# Fitting a nanobody to a CheY-like chemotaxis protein

The surface in question, on a CheY-like chemotaxis protein, is a patch of helices and loops with a little strand between them. It mixes charged side chains with small alanines and bulkier hydrophobic residues. The binder is a 112-residue nanobody with three variable loops, CDR1, CDR2 and CDR3.

Target sequence: MKKFKDLECILLVDDDAPTNFIHTKMIQKSGVDVAIKAVTSAQEALDYITHTGAYEHTPDKMMQPGIIFLDINMPGLSGWDFIEEYRKLDSRFKIHVIIIMLTTSLNPADEAHAKSIAEIACFLHKPLKPETVVELSQRFFEEL

Starting nanobody: EVQLVESGGGLVQAGGSLRLSCVASGIKRPPKEQAWYRQPPGNERDWVATIMVGEPDYADSVKGRFTVSRDNAKNTLYLQMNSLEPEDTATYYCWDHFYKIWGQGTLVTVSS

This is the structural model for those sequences.
């Protein structure tokens, strides 16, 4: 298992539960030592990050995500809407967090749009592969 | 408190070169990923280049002309800009992905 400083949790944000399950397995296969949390909406992701809603009274030891894998197309708040709400959050929820757009979209306009947004570190296509998890961890975090 | 300060901007003739610097202060860890963006007059901020552990990445419009580099001992990010064109005129900003902060910007004007 490989452990990275400040990478305690990976948050999967995708309205498709089977996709979250597959991506959880890919992260587990990567050999990166990290907790995995999957949510099915942008609002649930925001609630998890800020310890509100269903996550109110969560123990302090629940660490903020180091990596967020974010889908674009979700009902209600889209991945783009998530970014707008994320920008409004207190900096204590955002430092050390890397957001990666992970989508089935083949629309070049979506990729160009993601590149214009500084909060989005990468734009990737599904499915997430184990080697990609290692690569991203090494790119953004210090291996211990 | 982490701060980023850009410098090195100025007026240059087309075909000329400039080297921009972005000095980070208050950093307690070596940065992993930092980027340059630019905002042309009257336009939105555009991505220019990103430095990361592997190969740096560049916008198509600057490939082969611009080089991003970093001196971790000085906590300084650099952008070497060669073969400058009037379309490169913009305020250039540095961005740190880890700390989620911008610098104040440095103006580059390329005259024909």
């Amino acid at each position: 298992m490989k452990k990275f400083k400040d990478l305690e949790c990976i948050l999967l944000v995708d309205d498709d539960a089977p996709t979250n399950f597959i991506h959880t397995k890919m992260i587990q296969k990567s050999g990166v030592d990290v907790a995995i949390k999957a949510v099915t909406s942008a609002q649930e992701a925001l609630d998890y990050i800020t310890h509100t809603g269903a996550y109110e009274h969560t123990p302090d030891k629940m660490m903020q995500p180091g990596i967020i894998f974010l889908d674009i197309n979700m009902p209600g708040l889209s991945g783009w809407d998530f970014i707008e709400e994320y920008r409004k959050l207190d900096s204590r929820f955002k430092i050390h967090v890397i957001i990666i757009m992970l989508t089935t979209s083949l629309n070049p306009a979506d990729e160009a749009h993601a590149k214009s947004i500084a909060e989005i570190a990468c734009f990737l296509h599904k499915p997430l592969k184990p080697e990609t998890v290692v690569e991203l961890s090494q790119r953004f975090f210090e291996e211990l | 408190e982490v701060q980023l300060v850009e410098s090195g901007g100025g007026l240059v003739q087309a075909g000329g070169s400039l080297r921009l610097s972005c000095v980070a202060s208050g950093i307690k860890r070596p940065p992993k990923e930092q980027a340059w963006y630019r905002q042309p007059p009257g336009n939105e901020r555009d991505w220019v280049a990103t430095i990361m552990v592997g190969e740096p990445d560049y916008a198509d419009s600057v490939k082969g002309r611009f080089t991003v580099s970093r001196d971790n001992a000085k906590n300084t990010l650099y952008l070497q800009m060669n073969s400058l064109e009037p379309e490169d005129t913009a305020t250039y900003y540095c961005w740190d992905h880890f700390y989620k902060i911008w610098g104040q910007g440095t103006l580059v004007t390329v005259s024909s």

Residues are numbered sequentially along each chain, without an antibody numbering scheme. Each mutant is made from the best design so far, the current lead, and compared with it. Every structure and outcome here is a model's prediction, not a lab measurement.

1. K32Y/V53L/K100Y changes a residue in each loop of the starting nanobody, which has no reliable pose from which to read contacts. The predicted effect on affinity is detrimental. The mutant cannot be placed reliably either, so contacts offer no explanation. The starting design remains the current lead.

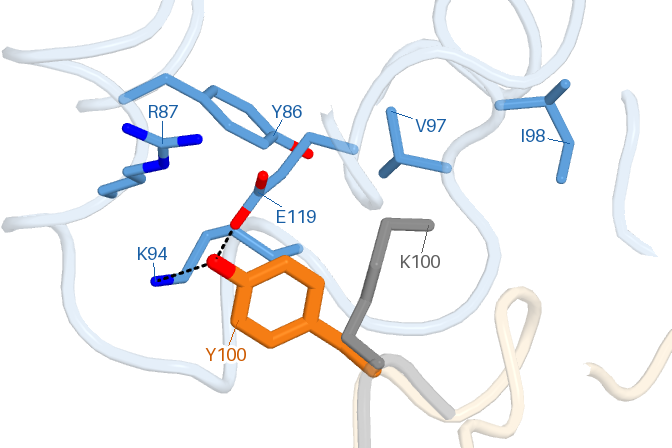
Binder substitution K100Y, with the old side chain in gray, the new one in orange, and target residues including K94, V97 and E119 in blue. The close-ups each come from a single predicted structure, whose polar contacts are dashed; the text counts only contacts that most of the models share.

2. E55N/H97Q puts neutral amides in CDR2 and CDR3, where the old residues have no assignable contacts. In the model, this seems to help binding, and the mutant becomes the current lead. A definite pose emerges: binder Q97 hydrogen-bonds to the backbone of target A118 and rests against A121, while binder N55 finds no steady partner. That makes Q97 the likelier contributor.

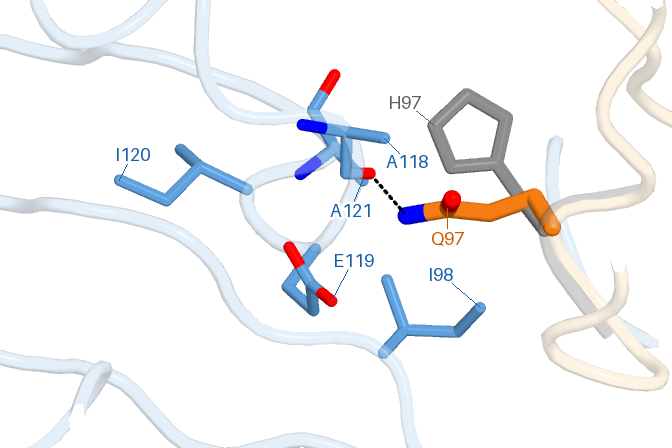
Binder substitution H97Q with target I98, A118, E119, I120 and A121.

3. D57L/Q97K/F98L replaces that glutamine, a CDR2 aspartate that grazes target K115, and a CDR3 phenylalanine that lies against target H96 and bonds with it backbone to backbone. Applied to this binder, the set is predicted to be strongly detrimental. The pose becomes uncertain, perhaps because neighboring CDR3 contacts are disturbed together.

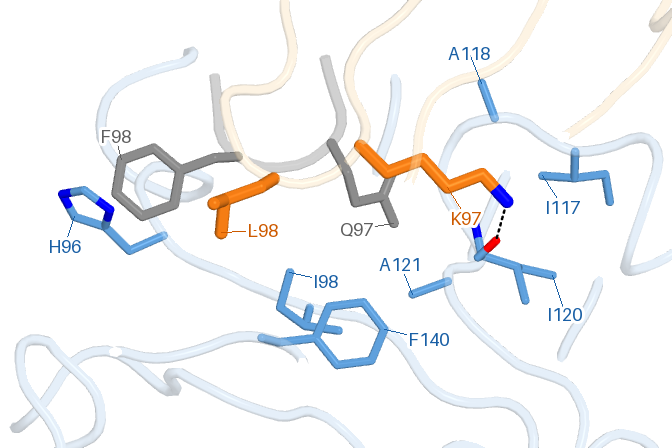
Binder substitutions Q97K/F98L with target residues including H96, A118 and A121.

4. R29Y/Y99R removes a CDR1 arginine near the like-charged target K5 and a CDR3 tyrosine that brushes target I95. The prediction: a worse binder, with no dependable pose. Any relief of charge repulsion is apparently outweighed, though these sparse contacts do not say by what.

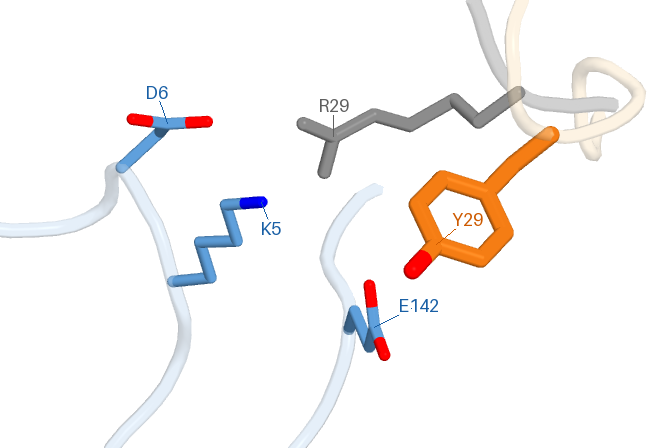
Binder substitution R29Y with target K5, D6 and E142.

5. K32L/D57G alters CDR1 and CDR2. Binder K32 hydrogen-bonds to the backbone of target Q138 and F141 and leans on F140, while binder D57 only skims target K115. The mutant is expected to bind far less tightly, and the model cannot settle on a placement. Leucine's side chain cannot donate hydrogen bonds, a plausible cause, although glycine may also loosen CDR2.

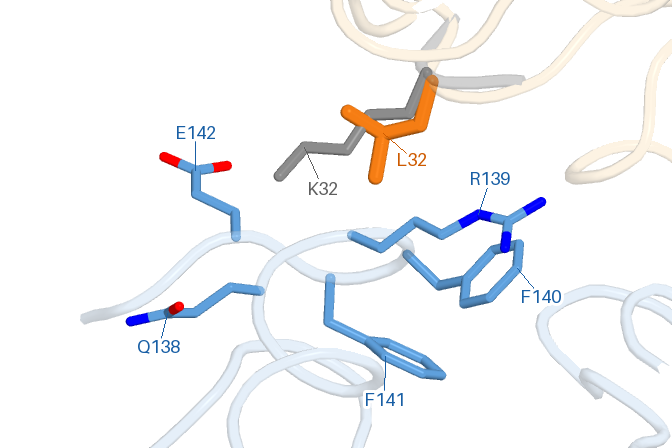
Binder substitution K32L, laid onto the earlier design's pose, with target Q138 through E142.

6. M52P/N55E changes a CDR2 methionine that rests on target R139 and restores glutamate at binder position 55, which has no steady contact. Essentially no effect on affinity is expected, so the current lead stays. Binder P52 just reaches R139, and E55 remains unengaged. Tolerance of this reversal supports H97Q as the useful part of mutant 2.

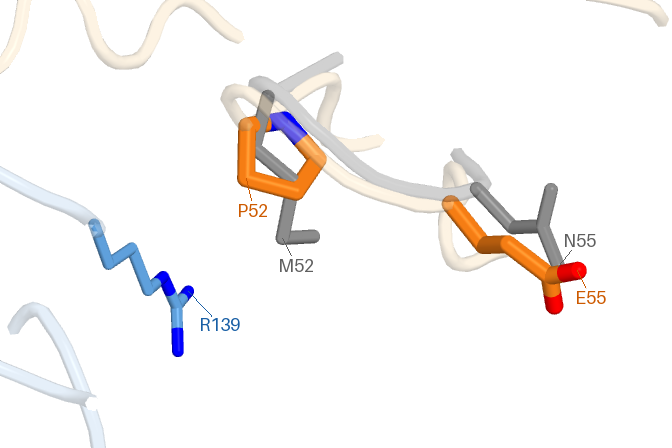
Binder substitutions M52P/N55E with target R139.

7. F98M/K100R changes two CDR3 residues: F98, against target H96, and K100, which hydrogen-bonds to the backbone of target V97. In the model, this seems to hurt binding badly, leaving no trustworthy pose. Hydrophobicity and positive charge are both conserved, so side-chain shape may matter at one or both positions.

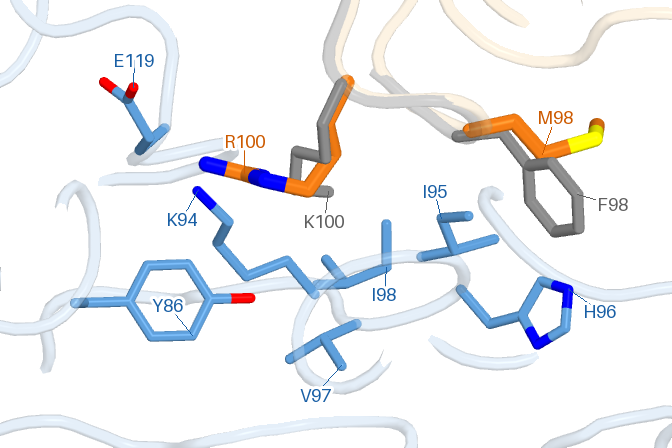
Binder substitutions F98M/K100R, laid onto the earlier design's pose, with target residues including K94, H96 and V97.

8. M52V/F98A/K100T shortens the binder side chains that meet target R139, H96 and V97, respectively. The combination is predicted to be highly detrimental to binding, and the pose is again unresolved. Since position 52 accepted proline in mutant 6, suspicion falls mainly on the lost ring and reach in CDR3.

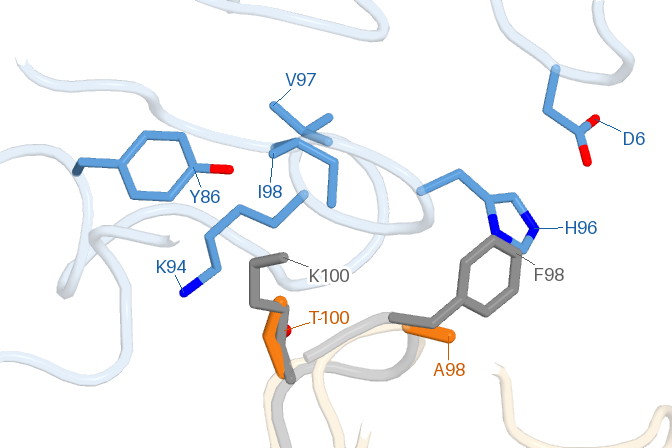
Binder substitutions F98A/K100T with target residues including D6, K94, H96 and V97.

9. E33Q/M52W/D57E neutralizes a CDR1 glutamate that forms a salt bridge with target R139 and touches F140. It also enlarges the CDR2 residues beside target R139 and K115. The prediction: a better binder, which becomes the current lead. Binder Q33 keeps the F140 contact and hydrogen-bonds to target R139 and the backbone of A121. Binder W52 lies against R139, and E57 still only grazes K115. Elsewhere, binder Q97 gains a bond to the backbone of target E119, and binder F98 reaches target F141. An amide both donates and accepts hydrogen bonds, which may suit this spot, but no substitution can be credited alone.

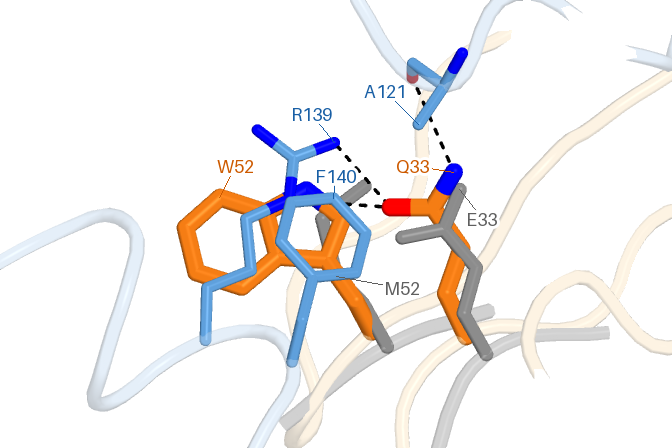
Binder substitutions E33Q/M52W with target A121, R139 and F140.

10. P31L/W52F/V53L shrinks the ring against target R139 and changes two binder residues without steady contacts, P31 in CDR1 and V53 in CDR2. This is expected to leave the nanobody binding much less tightly. F52 still meets R139, and neither leucine engages the target. Binder K100 loses touch with target K94, while binder K32 gains bonds to the backbone of target Q138 and F141. These mixed changes do not explain so large a drop.

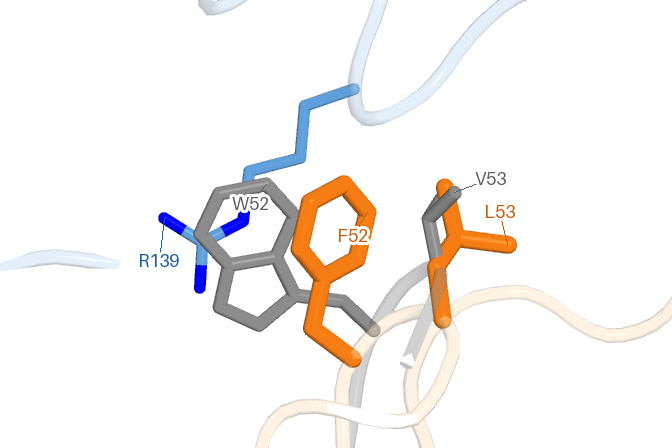
Binder substitutions W52F/V53L with target R139.

11. Q97K/F98Y alters CDR3, where Q97 bonds to the backbone of target A118 and E119, and F98 nestles among target D6, H96 and F141. The predicted effect on affinity is severely detrimental, and no convincing pose remains. Lysine may fit the glutamine's site poorly, as mutant 3 also suggests, or tyrosine's hydroxyl may crowd the ring's surroundings.

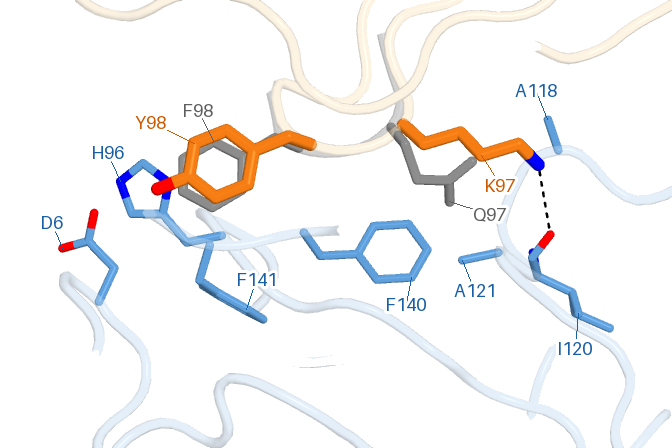
Binder substitutions Q97K/F98Y with target residues including D6, H96, A118 and F141.

12. K28S/P56T replaces a CDR1 lysine and a CDR2 proline, neither in steady contact with the target. In the model, the pair seems to help binding, and it is carried forward. The new residues make no lasting contacts either, but binder K32 now lies against target F141 and bonds to its backbone. The benefit may be indirect, through loop shape.

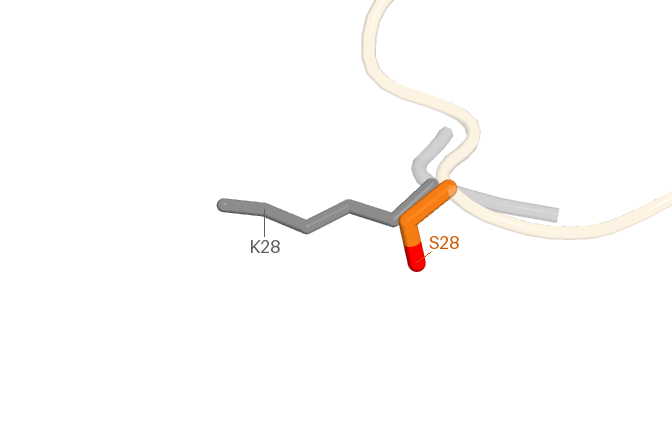
Binder substitution K28S, with no target residue close enough to draw.

13. P30E/Q34M changes two CDR1 residues: P30 brushes target E142, and Q34 has no regular partner. Applied to this binder, the pair is predicted to be about neutral, and it is not kept. Binder E30 likewise only brushes E142, and M34 stays unengaged. Binder K32 loses its bond to target F141, apparently at little net cost.

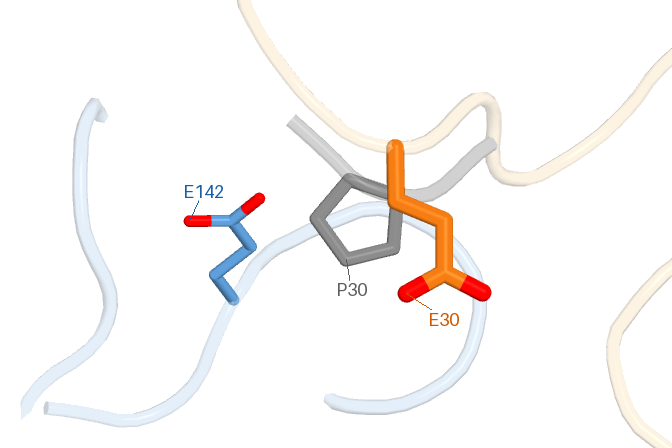
Binder substitution P30E with target E142.

14. P30E/P31L/Q34M repeats those substitutions and also replaces binder P31, which makes no steady contact. The prediction: a better binder, and the new current lead. The backbone of binder E30 now hydrogen-bonds to target E142, and binder K32 trades its packing against target F141 for a bond to the Q138 backbone. Only P31L separates this from mutant 13, yet L31, like M34, has no stable target partner. Removing both prolines may let CDR1 settle differently. Context seems to matter, since P31L is also part of mutant 10.

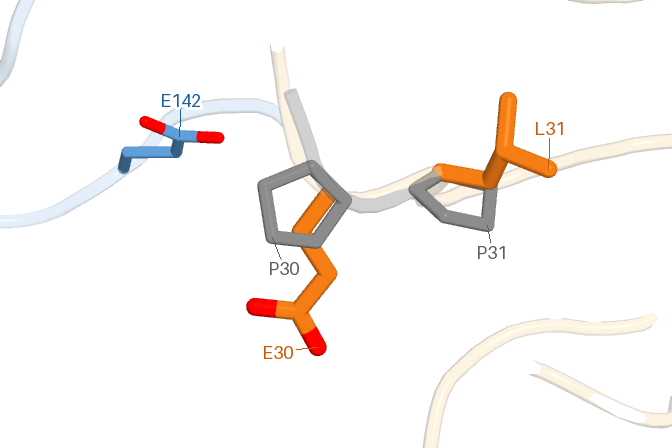
Binder substitutions P30E/P31L with target E142.

15. Q33R/F98V replaces the CDR1 glutamine that meets target A121, R139 and F140, and the CDR3 ring among target D6, H96 and F141. The mutant is expected to bind far less tightly. The pose shifts: binder R33 bonds to the backbone of target H96 and F140, while binder V98 keeps only H96. New contacts form elsewhere, but binder R29, E30 and K32 lose bonds to target F140, E142 and Q138, respectively. Arginine may be repelled by target R139, and valine probably cannot fill the ring's space.

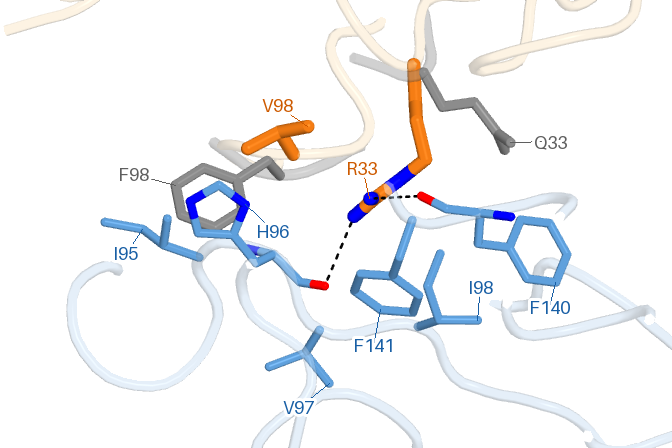
Binder substitutions Q33R/F98V, with the old binder laid onto the new pose, and target residues including H96, I98 and F140.

The best design overall is mutant 14, predicted to bind far better than the start and with a confidently modelled interface. It carries K28S/P30E/P31L/E33Q/Q34M/M52W/E55N/P56T/D57E/H97Q.

Final nanobody: EVQLVESGGGLVQAGGSLRLSCVASGISRELKQMAWYRQPPGNERDWVATIWVGNTEYADSVKGRFTVSRDNAKNTLYLQMNSLEPEDTATYYCWDQFYKIWGQGTLVTVSS

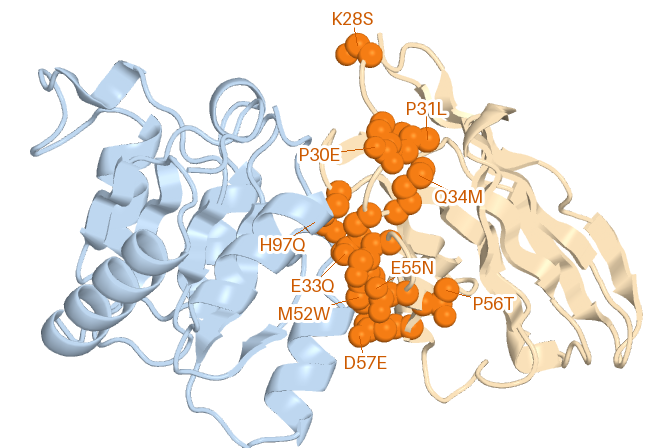
The final complex, with the target in pale blue, the binder in pale orange, and side chains that differ from the start as orange spheres.

So what does this target want? The predictions favor hydrogen bonds to its exposed backbone, supported by packing. In CDR3, that means glutamine at 97 for target A118, phenylalanine at 98 against target D6, H96 and F141, and lysine at 100 for target V97. In CDR1, it means R29, E30 and K32 along target Q138 through E142, with glutamine at 33 linking target A121 and R139.

Around that core, binder Y37, W95 and W102 gather on target A118, binder W47 and a salt bridge from E57 engage target K115, and binder W52 covers target R139. Residues without direct contacts deserve attention too, as leucine at binder position 31 is favored alongside E30 and M34.

The predictions argue most consistently against replacing binder F98, since every mutant that does so fares far worse. They also discourage lysine at 97, arginine at 33, and giving up the lysines at 32 and 100. Each of these changes comes bundled with others, so the warnings are inferences from combinations.